# Mutating a helical minibinder against a DUF1450 protein

The starting design was a 78-residue helical minibinder set against a cysteine-containing loop of a DUF1450 domain-containing protein from Chloroflexota. All structures here were modelled, and every stated effect on binding comes from a calculated score rather than a measurement.

Target: MLDSKIRVSLKYCGSCNPLIDLSKIGNELKEAVRKDNDLKLVSPEGNDIDTMIILCGCPRACGNKEEIRTKAKQSIVVAAETIDMVPVAEKDISTAVMKKLKSLTGSPKKS

Starting binder: PPPFSRRERRRIRRTARRFKDNILAFADDSPELSRRERRLLRRFAYLLDRLSPHELRRLFRRAIRRPLGYKEIIAMVQ

Folding the sequences together gives this model.
């Protein structure tokens, strides 16, 4: 009950693509996580991260390293206009990531 | 008239703003970066404000063809 929020972190992988507004997507995600009473935004350098959202400009996520993925129990990888290799239009990325994040926490339906 | 229309110049500046903002977000949110790396990335990001539309378009074509990693960006500044 106390501090039982899902611990979410966001990490830019360092591949810069001028066609994808990663900063805007990142800011939208941070705001969405902050607004959610079940989620908590935490540092990617901390411990006990439940889900890491990785933002890459490269379609192959070339800057996404295994050691980054293993810092969290689960990860969601945005690589250019894909989420975990599934195509998603840029304008829909933040919403789709949040939907996937909520489904991974096992509580998309609360009565 | 110049090689770029008014509409084209606006698009180039919007793309430059995205590139700048992406680099700044990475620099601000990446605790593994050294102080020097962070400074050089910010220097490059602000340099984009001083490039001509022709220089920006050339840079973007290069970056779109093969997105630049932050270490490559740092190398370009020094």
């Amino acid at each position: 009950m106390l501090d039982s929020k899902i611990r979410v972190s966001l990490k830019y992988c360092g591949s810069c693509n001028p066609l994808i507004d990663l900063s805007k997507i990142g800011n939208e995600l941070k705001e969405a996580v902050r607004k959610d009473n079940d989620l908590k935004l935490v540092s990617p350098e901390g411990n006990d991260i439940d889900t890491m959202i990785i933002l890459c400009g490269c379609p192959r996520a070339c800057g996404n390293k295994e050691e980054i993925r293993t810092k969290a129990k689960q990860s969601i990888v945005v690589a250019a206009e894909t989420i975990d290799m599934v195509p998603v239009a840029e304008k829909d990325i933040s919403t789709a990531v949040m939907k996937k994040l909520k489904s991974l926490t096992g509580s998309p339906k609360k009565s | 008239p110049p090689p770029f229309s008014r509409r084209e110049r606006r698009r180039i500046r919007r793309t430059a703003r995205r590139f700048k903002d992406n680099i700044l977000a990475f620099a601000d949110d990446s605790p593994e970066l050294s102080r020097r790396e962070r400074r050089l990335l910010r220097r490059f990001a602000y340099l984009l404000d001083r490039l001509s539309p022709h220089e920006l378009r050339r840079l973007f074509r290069r970056a779109i063809r093969r997105p630049l990693g932050y270490k490559e960006i740092i190398a370009m500044v020094q």

The target's loop ran from Cys13 to Asp21. Binder helix 1 lay along it, with Phe19 against Cys16 and Pro18, Phe26 against Tyr12 and Gly14, and Arg18 and Asn22 hydrogen bonding to the target backbone. Binder helix 3 also covered Pro18, while binder Leu68 and Tyr70 made backbone-to-backbone hydrogen bonds with Cys16 and Gly14, respectively.

## p.Arg18Trp

Binder Arg18, in helix 1, hydrogen bonded to the backbone of target Leu19 and lay against Asp21. With tryptophan there, the variant came out behind the starting design in the prediction. The complex could not be modelled reliably, but a rigid, neutral indole would plausibly struggle to replace a flexible cation beside an aspartate.

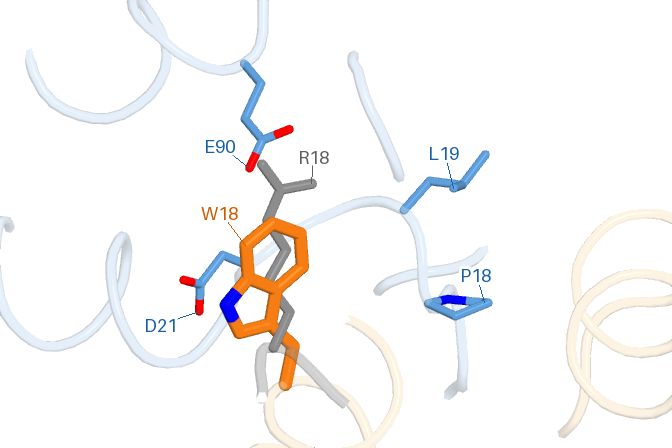
The p.Arg18Trp site with target Pro18, Leu19, Asp21 and Glu90, showing the old side chain in gray, the new one in orange and target residues in blue. Dashes in these pictures mark polar contacts in a single prediction; a bond that most other predictions lack is treated as absent in the text.

## p.Arg18His

Histidine was next to replace the binder arginine that met target Leu19 and Asp21. It made a poorer predicted binder, again with no dependable placement. Histidine can donate a hydrogen bond but is shorter and mostly uncharged, so reach and charge may both matter here.

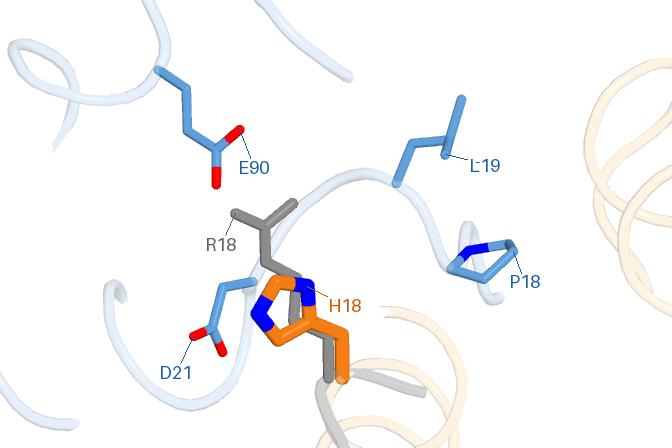
Binder p.Arg18His beside target Pro18, Leu19, Asp21 and Glu90.

## p.Ala63Val

Binder Ala63, in helix 3, rested on target Pro18. The valine variant was superior by the score and became the best design so far. Valine kept Pro18 and also reached target Asn17, although binder Ile64 lost its Pro18 contact. The extra methyl groups probably filled spare room against the loop.

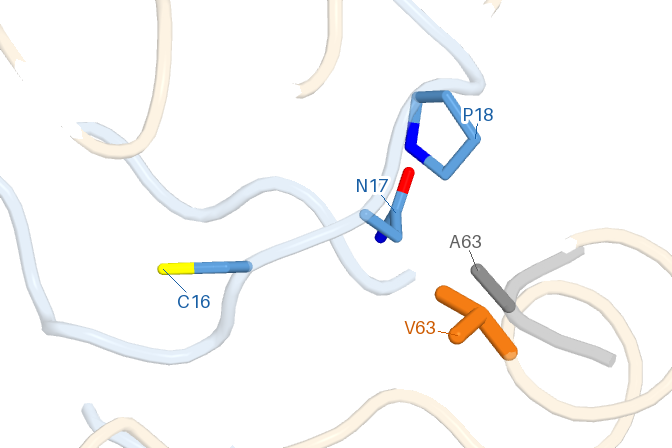
Binder p.Ala63Val with target Cys16, Asn17 and Pro18.

## p.Ile23Leu/p.Pro31Val

In the best design so far, binder Ile23 in helix 1 touched target Cys16, and Pro31 in the following loop touched target Glu45. Changing them to leucine and valine left the variant far behind in the prediction. No trustworthy binding mode emerged, and this pair alone could not show which mutation was responsible.

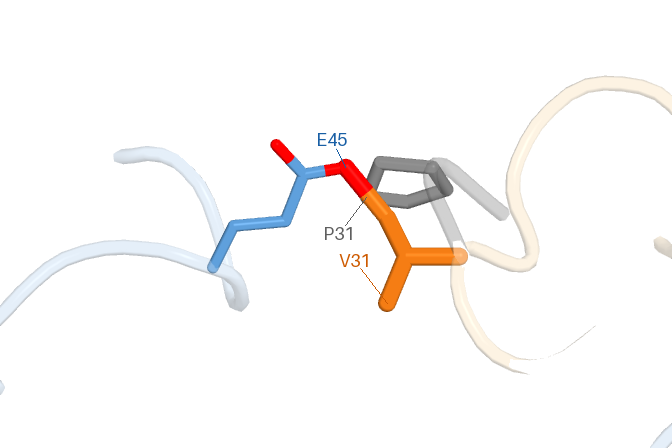
The p.Pro31Val mutation near target Glu45.

## p.Ser30Asn

Binder Ser30, a loop residue, only grazed target Lys11 and Tyr12. Asparagine left the score essentially level and was not kept. It was just as peripheral as serine. Elsewhere, binder Glu32 gained a salt bridge to target Lys71 while binder Leu68 and Ile73 lost their interactions with Cys16, changes that may have offset each other.

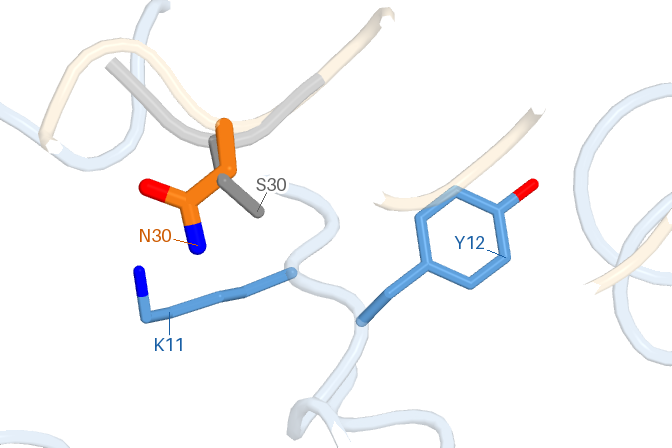
Binder p.Ser30Asn next to target Lys11 and Tyr12.

## p.Ile73Met

From helix 4, binder Ile73 leaned on target Cys16. Methionine gave a better predicted binder and was carried forward with Val63. The Cys16 contact persisted, and binder Pro67 now met target Ser15. An unbranched, flexible, nonpolar side chain may fit around the cysteine more easily.

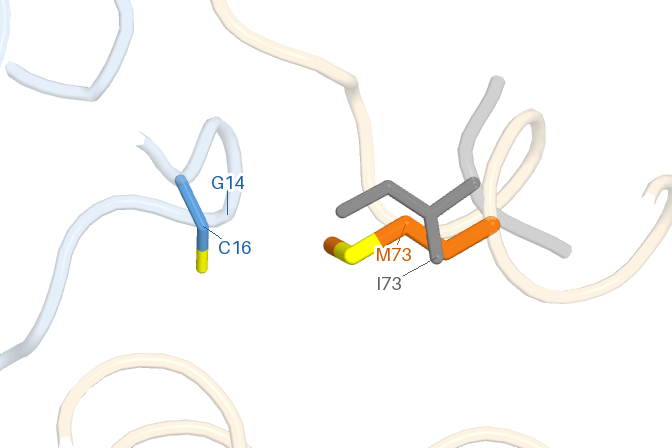
Binder p.Ile73Met with target Gly14 and Cys16.

## p.Ile23Leu

This variant changed only binder Ile23, which touched target Cys16, to leucine. It was greatly inferior by the score. Leucine still reached Cys16, but binder Phe19 and Pro67 lost target Asn17, and the backbone hydrogen bond from binder Leu68 to Cys16 disappeared. Moving the branch point apparently disturbed the surrounding fit, which could also account for the earlier result with p.Ile23Leu/p.Pro31Val.

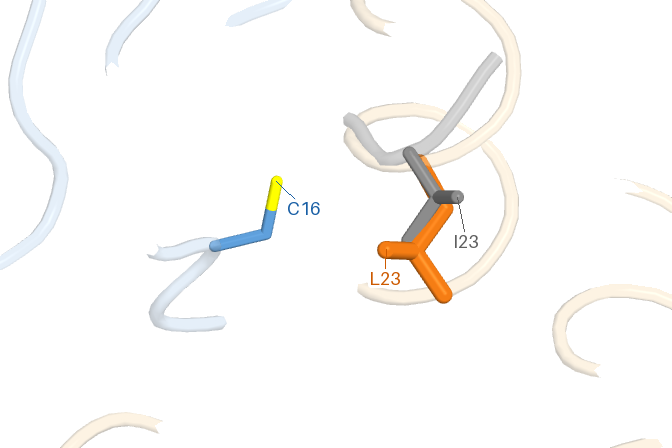
Binder p.Ile23Leu against target Cys16.

## p.Asp21Gly/p.Gly69His

Binder Asp21 in helix 1 had only marginal contact with target Ser23, as did the binder's loop residue Gly69 with target Gly14 and Ser15. With glycine at 21 and histidine at 69, the variant came out ahead in the prediction, and both mutations were retained. The new residues stayed at the fringe, and binder Arg18 lost a hydrogen bond to the target Pro18 backbone. The contacts did not explain the gain, and neither mutation was tested separately.

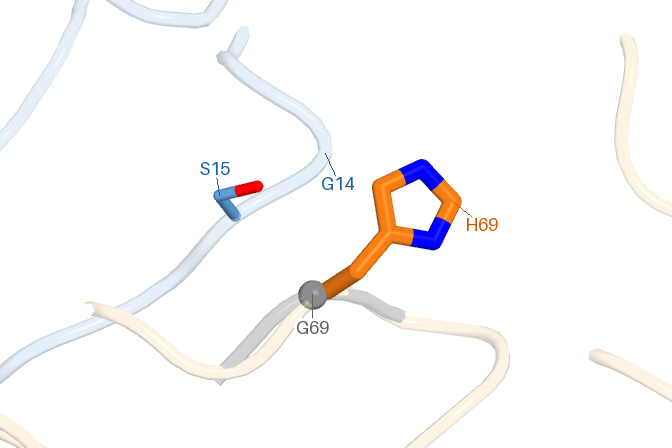
The p.Gly69His mutation beside target Gly14 and Ser15.

## p.Phe26Tyr

The ring of binder Phe26, in helix 1, covered target Tyr12, Cys13 and Gly14. Tyrosine made no appreciable difference to predicted binding, so the best design so far stood. It covered the same residues, while binder Val63 lost target Asn17. The hydroxyl seemed to be tolerated without finding a partner.

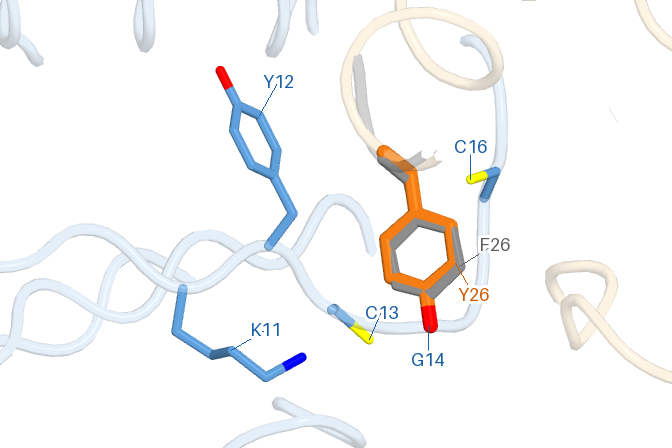
Binder p.Phe26Tyr with target Lys11, Tyr12, Cys13, Gly14 and Cys16.

## p.Phe26Tyr/p.Asp29Asn

Here the tyrosine substitution over target Tyr12 to Gly14 was combined with asparagine at binder Asp29, which touched Tyr12 and formed a salt bridge with target Lys30. The pair was superior by the score and joined the best design so far. Asn29 kept Tyr12 and hydrogen bonded to Lys30, while the Tyr26 contacts matched those of the single mutant.

Since tyrosine alone had changed little, the gain pointed to Asn29, though it might depend on having Tyr26 nearby. A neutral amide may be cheaper to desolvate against an aromatic ring than a carboxylate is.

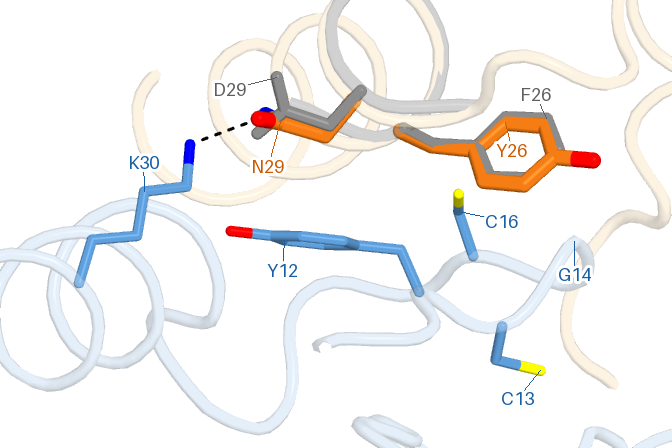
Binder p.Phe26Tyr/p.Asp29Asn with target Tyr12, Cys13, Gly14, Cys16 and Lys30.

## p.Phe19Ile

Binder Phe19, in helix 1, spanned target Cys16, Asn17 and Pro18. Isoleucine produced a much poorer predicted binder. It held Cys16 and Pro18 but missed Asn17. Despite some new contacts nearby, binder Ile64 came away from target Pro18 and Leu19, and binder Asn22 lost its hydrogen bond to Ser23. Hydrophobicity alone seemed insufficient without the broad, flat ring.

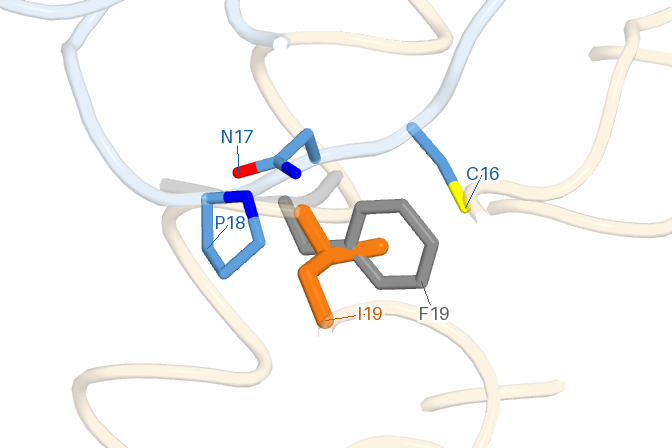
Binder p.Phe19Ile facing target Cys16, Asn17 and Pro18.

## p.Met73Lys

Lysine replaced binder Met73, which lay against target Cys16. The variant fell behind in the prediction. Lys73 kept that contact and added hydrogen bonds to the backbone of target Gly14 and Ser15, but binder Phe19, Ile64 and Pro67 each lost some packing on the loop. The new bonds probably did not repay the cost of partly burying a charge.

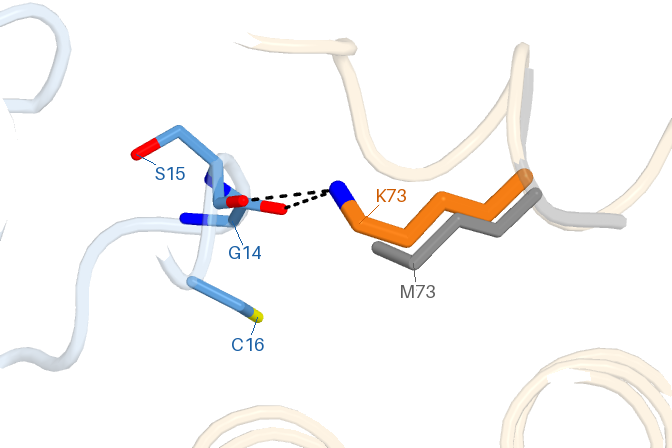
Binder p.Met73Lys with target Gly14, Ser15 and Cys16.

## p.Tyr26Asp/p.Asn29Gln

Binder Tyr26, over target Tyr12 to Gly14, became aspartate, and Asn29, which met target Tyr12 and Lys30, became glutamine. The result was far inferior by the score, and the binder could not be placed with confidence. Trading a large ring for a small charged group was the likelier cause, but the longer amide at 29 could have contributed.

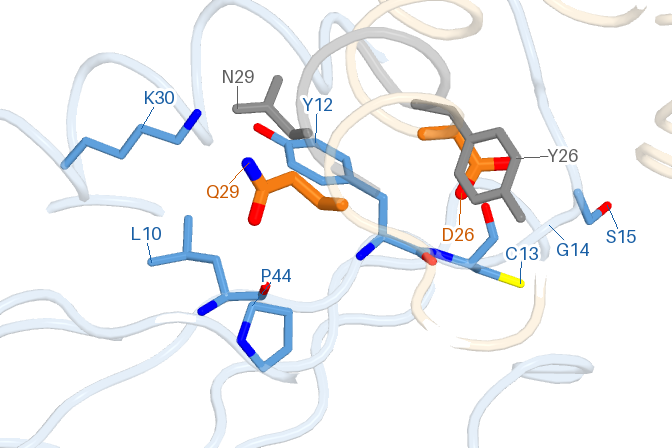
Binder p.Tyr26Asp/p.Asn29Gln among target residues including Tyr12, Cys13, Gly14 and Lys30.

## p.Arg18Val/p.Tyr26Gly

By now binder Arg18 touched target Pro18, Ile20 and Asp21, hydrogen bonded to the Leu19 backbone and formed a salt bridge with Glu90. It was changed to valine, and binder Tyr26, over target Tyr12 to Gly14, to glycine. This was a far poorer predicted binder. Valine retained only Pro18 and Asp21, and glycine made no lasting contact. Polar anchoring and aromatic packing vanished together, so their shares of the loss could not be separated.

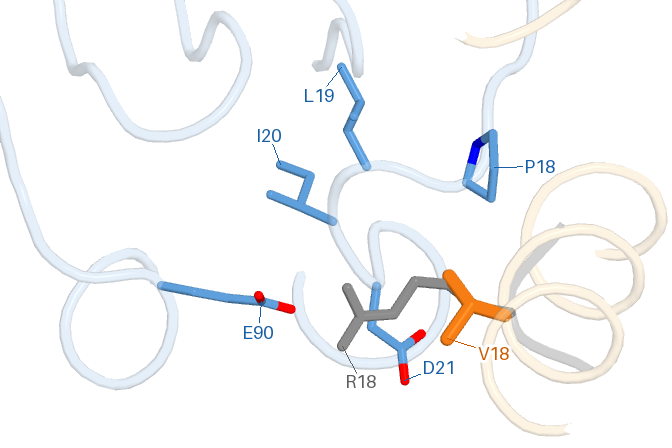
The p.Arg18Val mutation with target Pro18, Leu19, Ile20, Asp21 and Glu90.

## p.Phe19His/p.Leu68Val

Histidine replaced binder Phe19, which covered target Cys16 to Pro18, and valine replaced binder Leu68, whose backbone bonded to Cys16. In the prediction, the variant trailed by a wide margin. Val68 preserved the hydrogen bond and added packing against Cys16. His19, like isoleucine before it, missed Asn17, while binder Ile23 and Pro67 also lost contacts. That resemblance suggested the smaller, more polar ring was at fault, although valine could not be cleared.

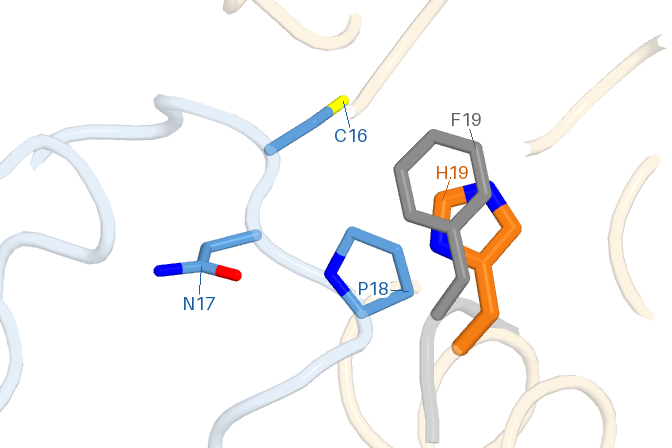
The p.Phe19His mutation opposite target Cys16, Asn17 and Pro18.

## p.Val63Glu/p.Ile64Leu

In helix 3, binder Val63 sat on target Pro18, and Ile64 on Pro18 and Leu19. The glutamate and leucine pair was inferior by the score. Glu63 hydrogen bonded to target Asn17 but left Pro18, and Leu64 only brushed Leu19. Losing nonpolar cover over the proline probably outweighed the polar gain, with either mutation possibly to blame.

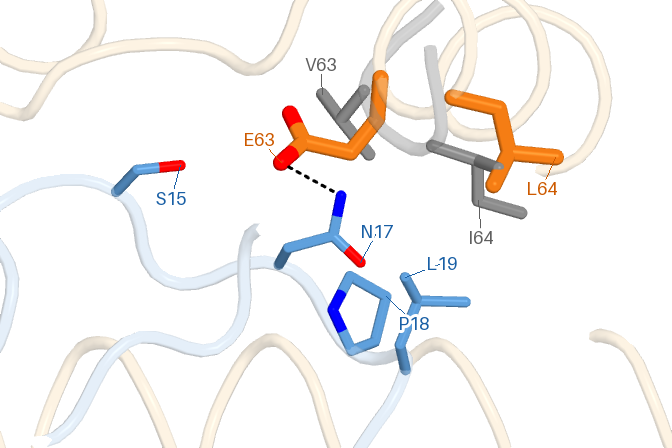
Binder p.Val63Glu/p.Ile64Leu with target Ser15, Asn17, Pro18 and Leu19.

## p.Thr15Tyr/p.Pro31Asn

Binder Thr15 in helix 1 touched target Pro18, and binder Pro31 lay against target Pro44 and Glu45. Introducing tyrosine and asparagine, respectively, yielded a poorer predicted binder. Tyr15 found no new partner. Asn31 kept Glu45 and hydrogen bonded to target Ser43 but gave up Pro44, and binder Pro67 lost Cys16. Extra bulk at 15 or a looser loop at 31 might each have been responsible.

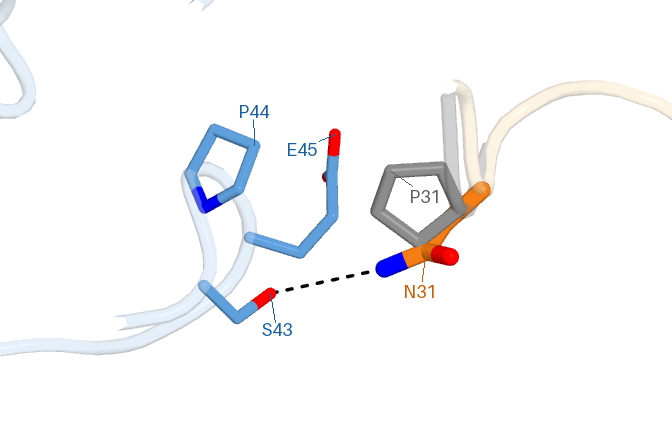
The p.Pro31Asn mutation near target Ser43, Pro44 and Glu45.

## p.Asn22Asp

Binder Asn22, in helix 1, hydrogen bonded to the backbone of target Asn17, Ile20, Leu22 and Ser23, and also rested against Leu22. Aspartate put the variant far behind in the prediction and left the binding mode uncertain. Although nearly identical in shape, its side chain cannot donate hydrogen bonds, and it would probably place a negative charge against backbone carbonyls.

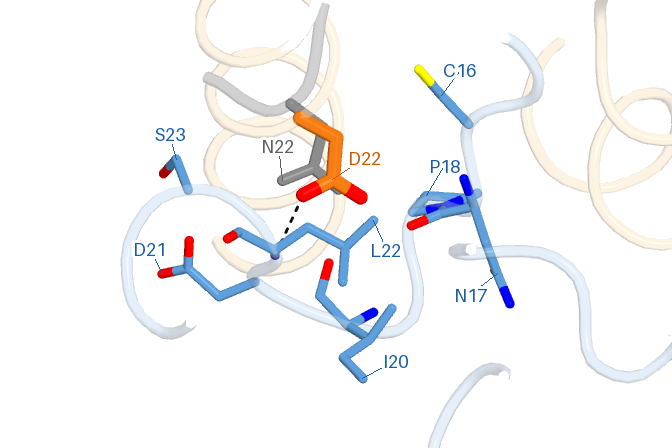
Binder p.Asn22Asp with target residues including Asn17, Ile20, Leu22 and Ser23.

## p.Phe60Glu

Binder Phe60, in helix 3, by this stage only skimmed target Pro18. The glutamate variant was inferior by the score. Glu60 had no persistent target contact, binder Phe19 lost Asn17, and binder Pro67 lost Ser15 and Cys16. The effect looked indirect, perhaps because phenylalanine supported the binder's own packing behind the interface.

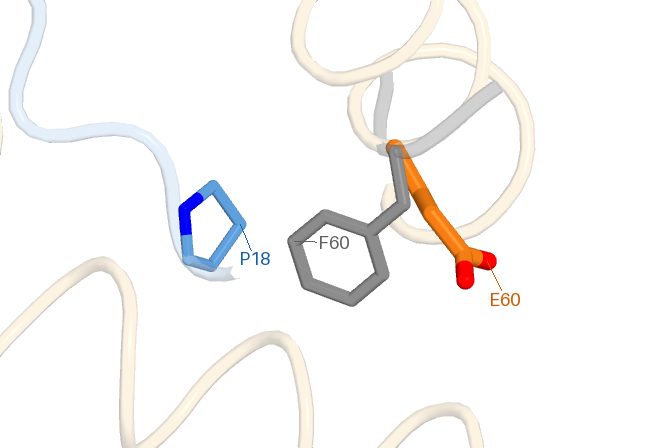
Binder p.Phe60Glu near target Pro18.

## The final design and what the target wants

The best design overall carried p.Asp21Gly/p.Phe26Tyr/p.Asp29Asn/p.Ala63Val/p.Gly69His/p.Ile73Met. It was a far better predicted binder than the starting design, and its interface was modelled with confidence.

Final binder: PPPFSRRERRRIRRTARRFKGNILAYADNSPELSRRERRLLRRFAYLLDRLSPHELRRLFRRVIRRPLHYKEMIAMVQ

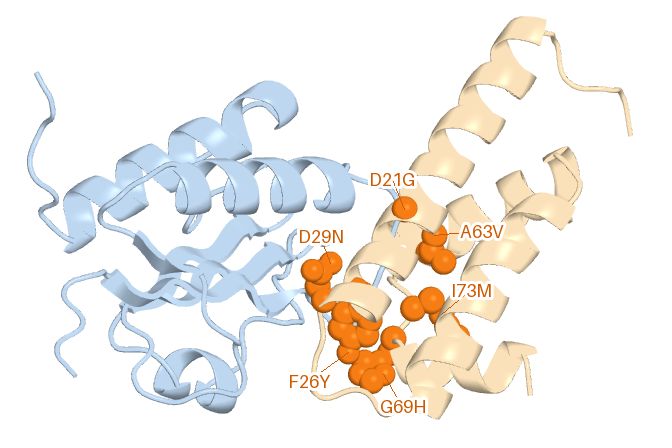
The whole final complex, with the target in pale blue, the binder in pale orange and side chains that differ from the start as orange spheres.

The predictions favored a binder that engages the backbone of the target's loop. That meant asparagine at binder position 22, the long cationic arginine at 18 reaching target Leu19 and Glu90, and main-chain hydrogen bonds from positions 68 and 70 to target Cys16 and Gly14.

Around target Cys16 to Pro18, they favored closely fitted nonpolar side chains: binder Phe19, Ile23, Val63 and Met73, supported by Ile64, Pro67 and probably Phe60. Over target Tyr12 to Gly14, either phenylalanine or tyrosine served at binder position 26. Alongside Tyr26, neutral asparagine at 29 was preferred to aspartate for meeting target Tyr12 and Lys30.

The predictions argued against charged residues at binder positions 22, 60 and 73, against replacing Arg18 or the rings at 19 and 26, and against assuming that leucine can stand in for isoleucine at 23. Extra hydrogen bonds from positions 31, 63 and 73 all came in variants that lost packing and were poorer predicted binders, so the close nonpolar fit around the loop appeared to be the thing to preserve.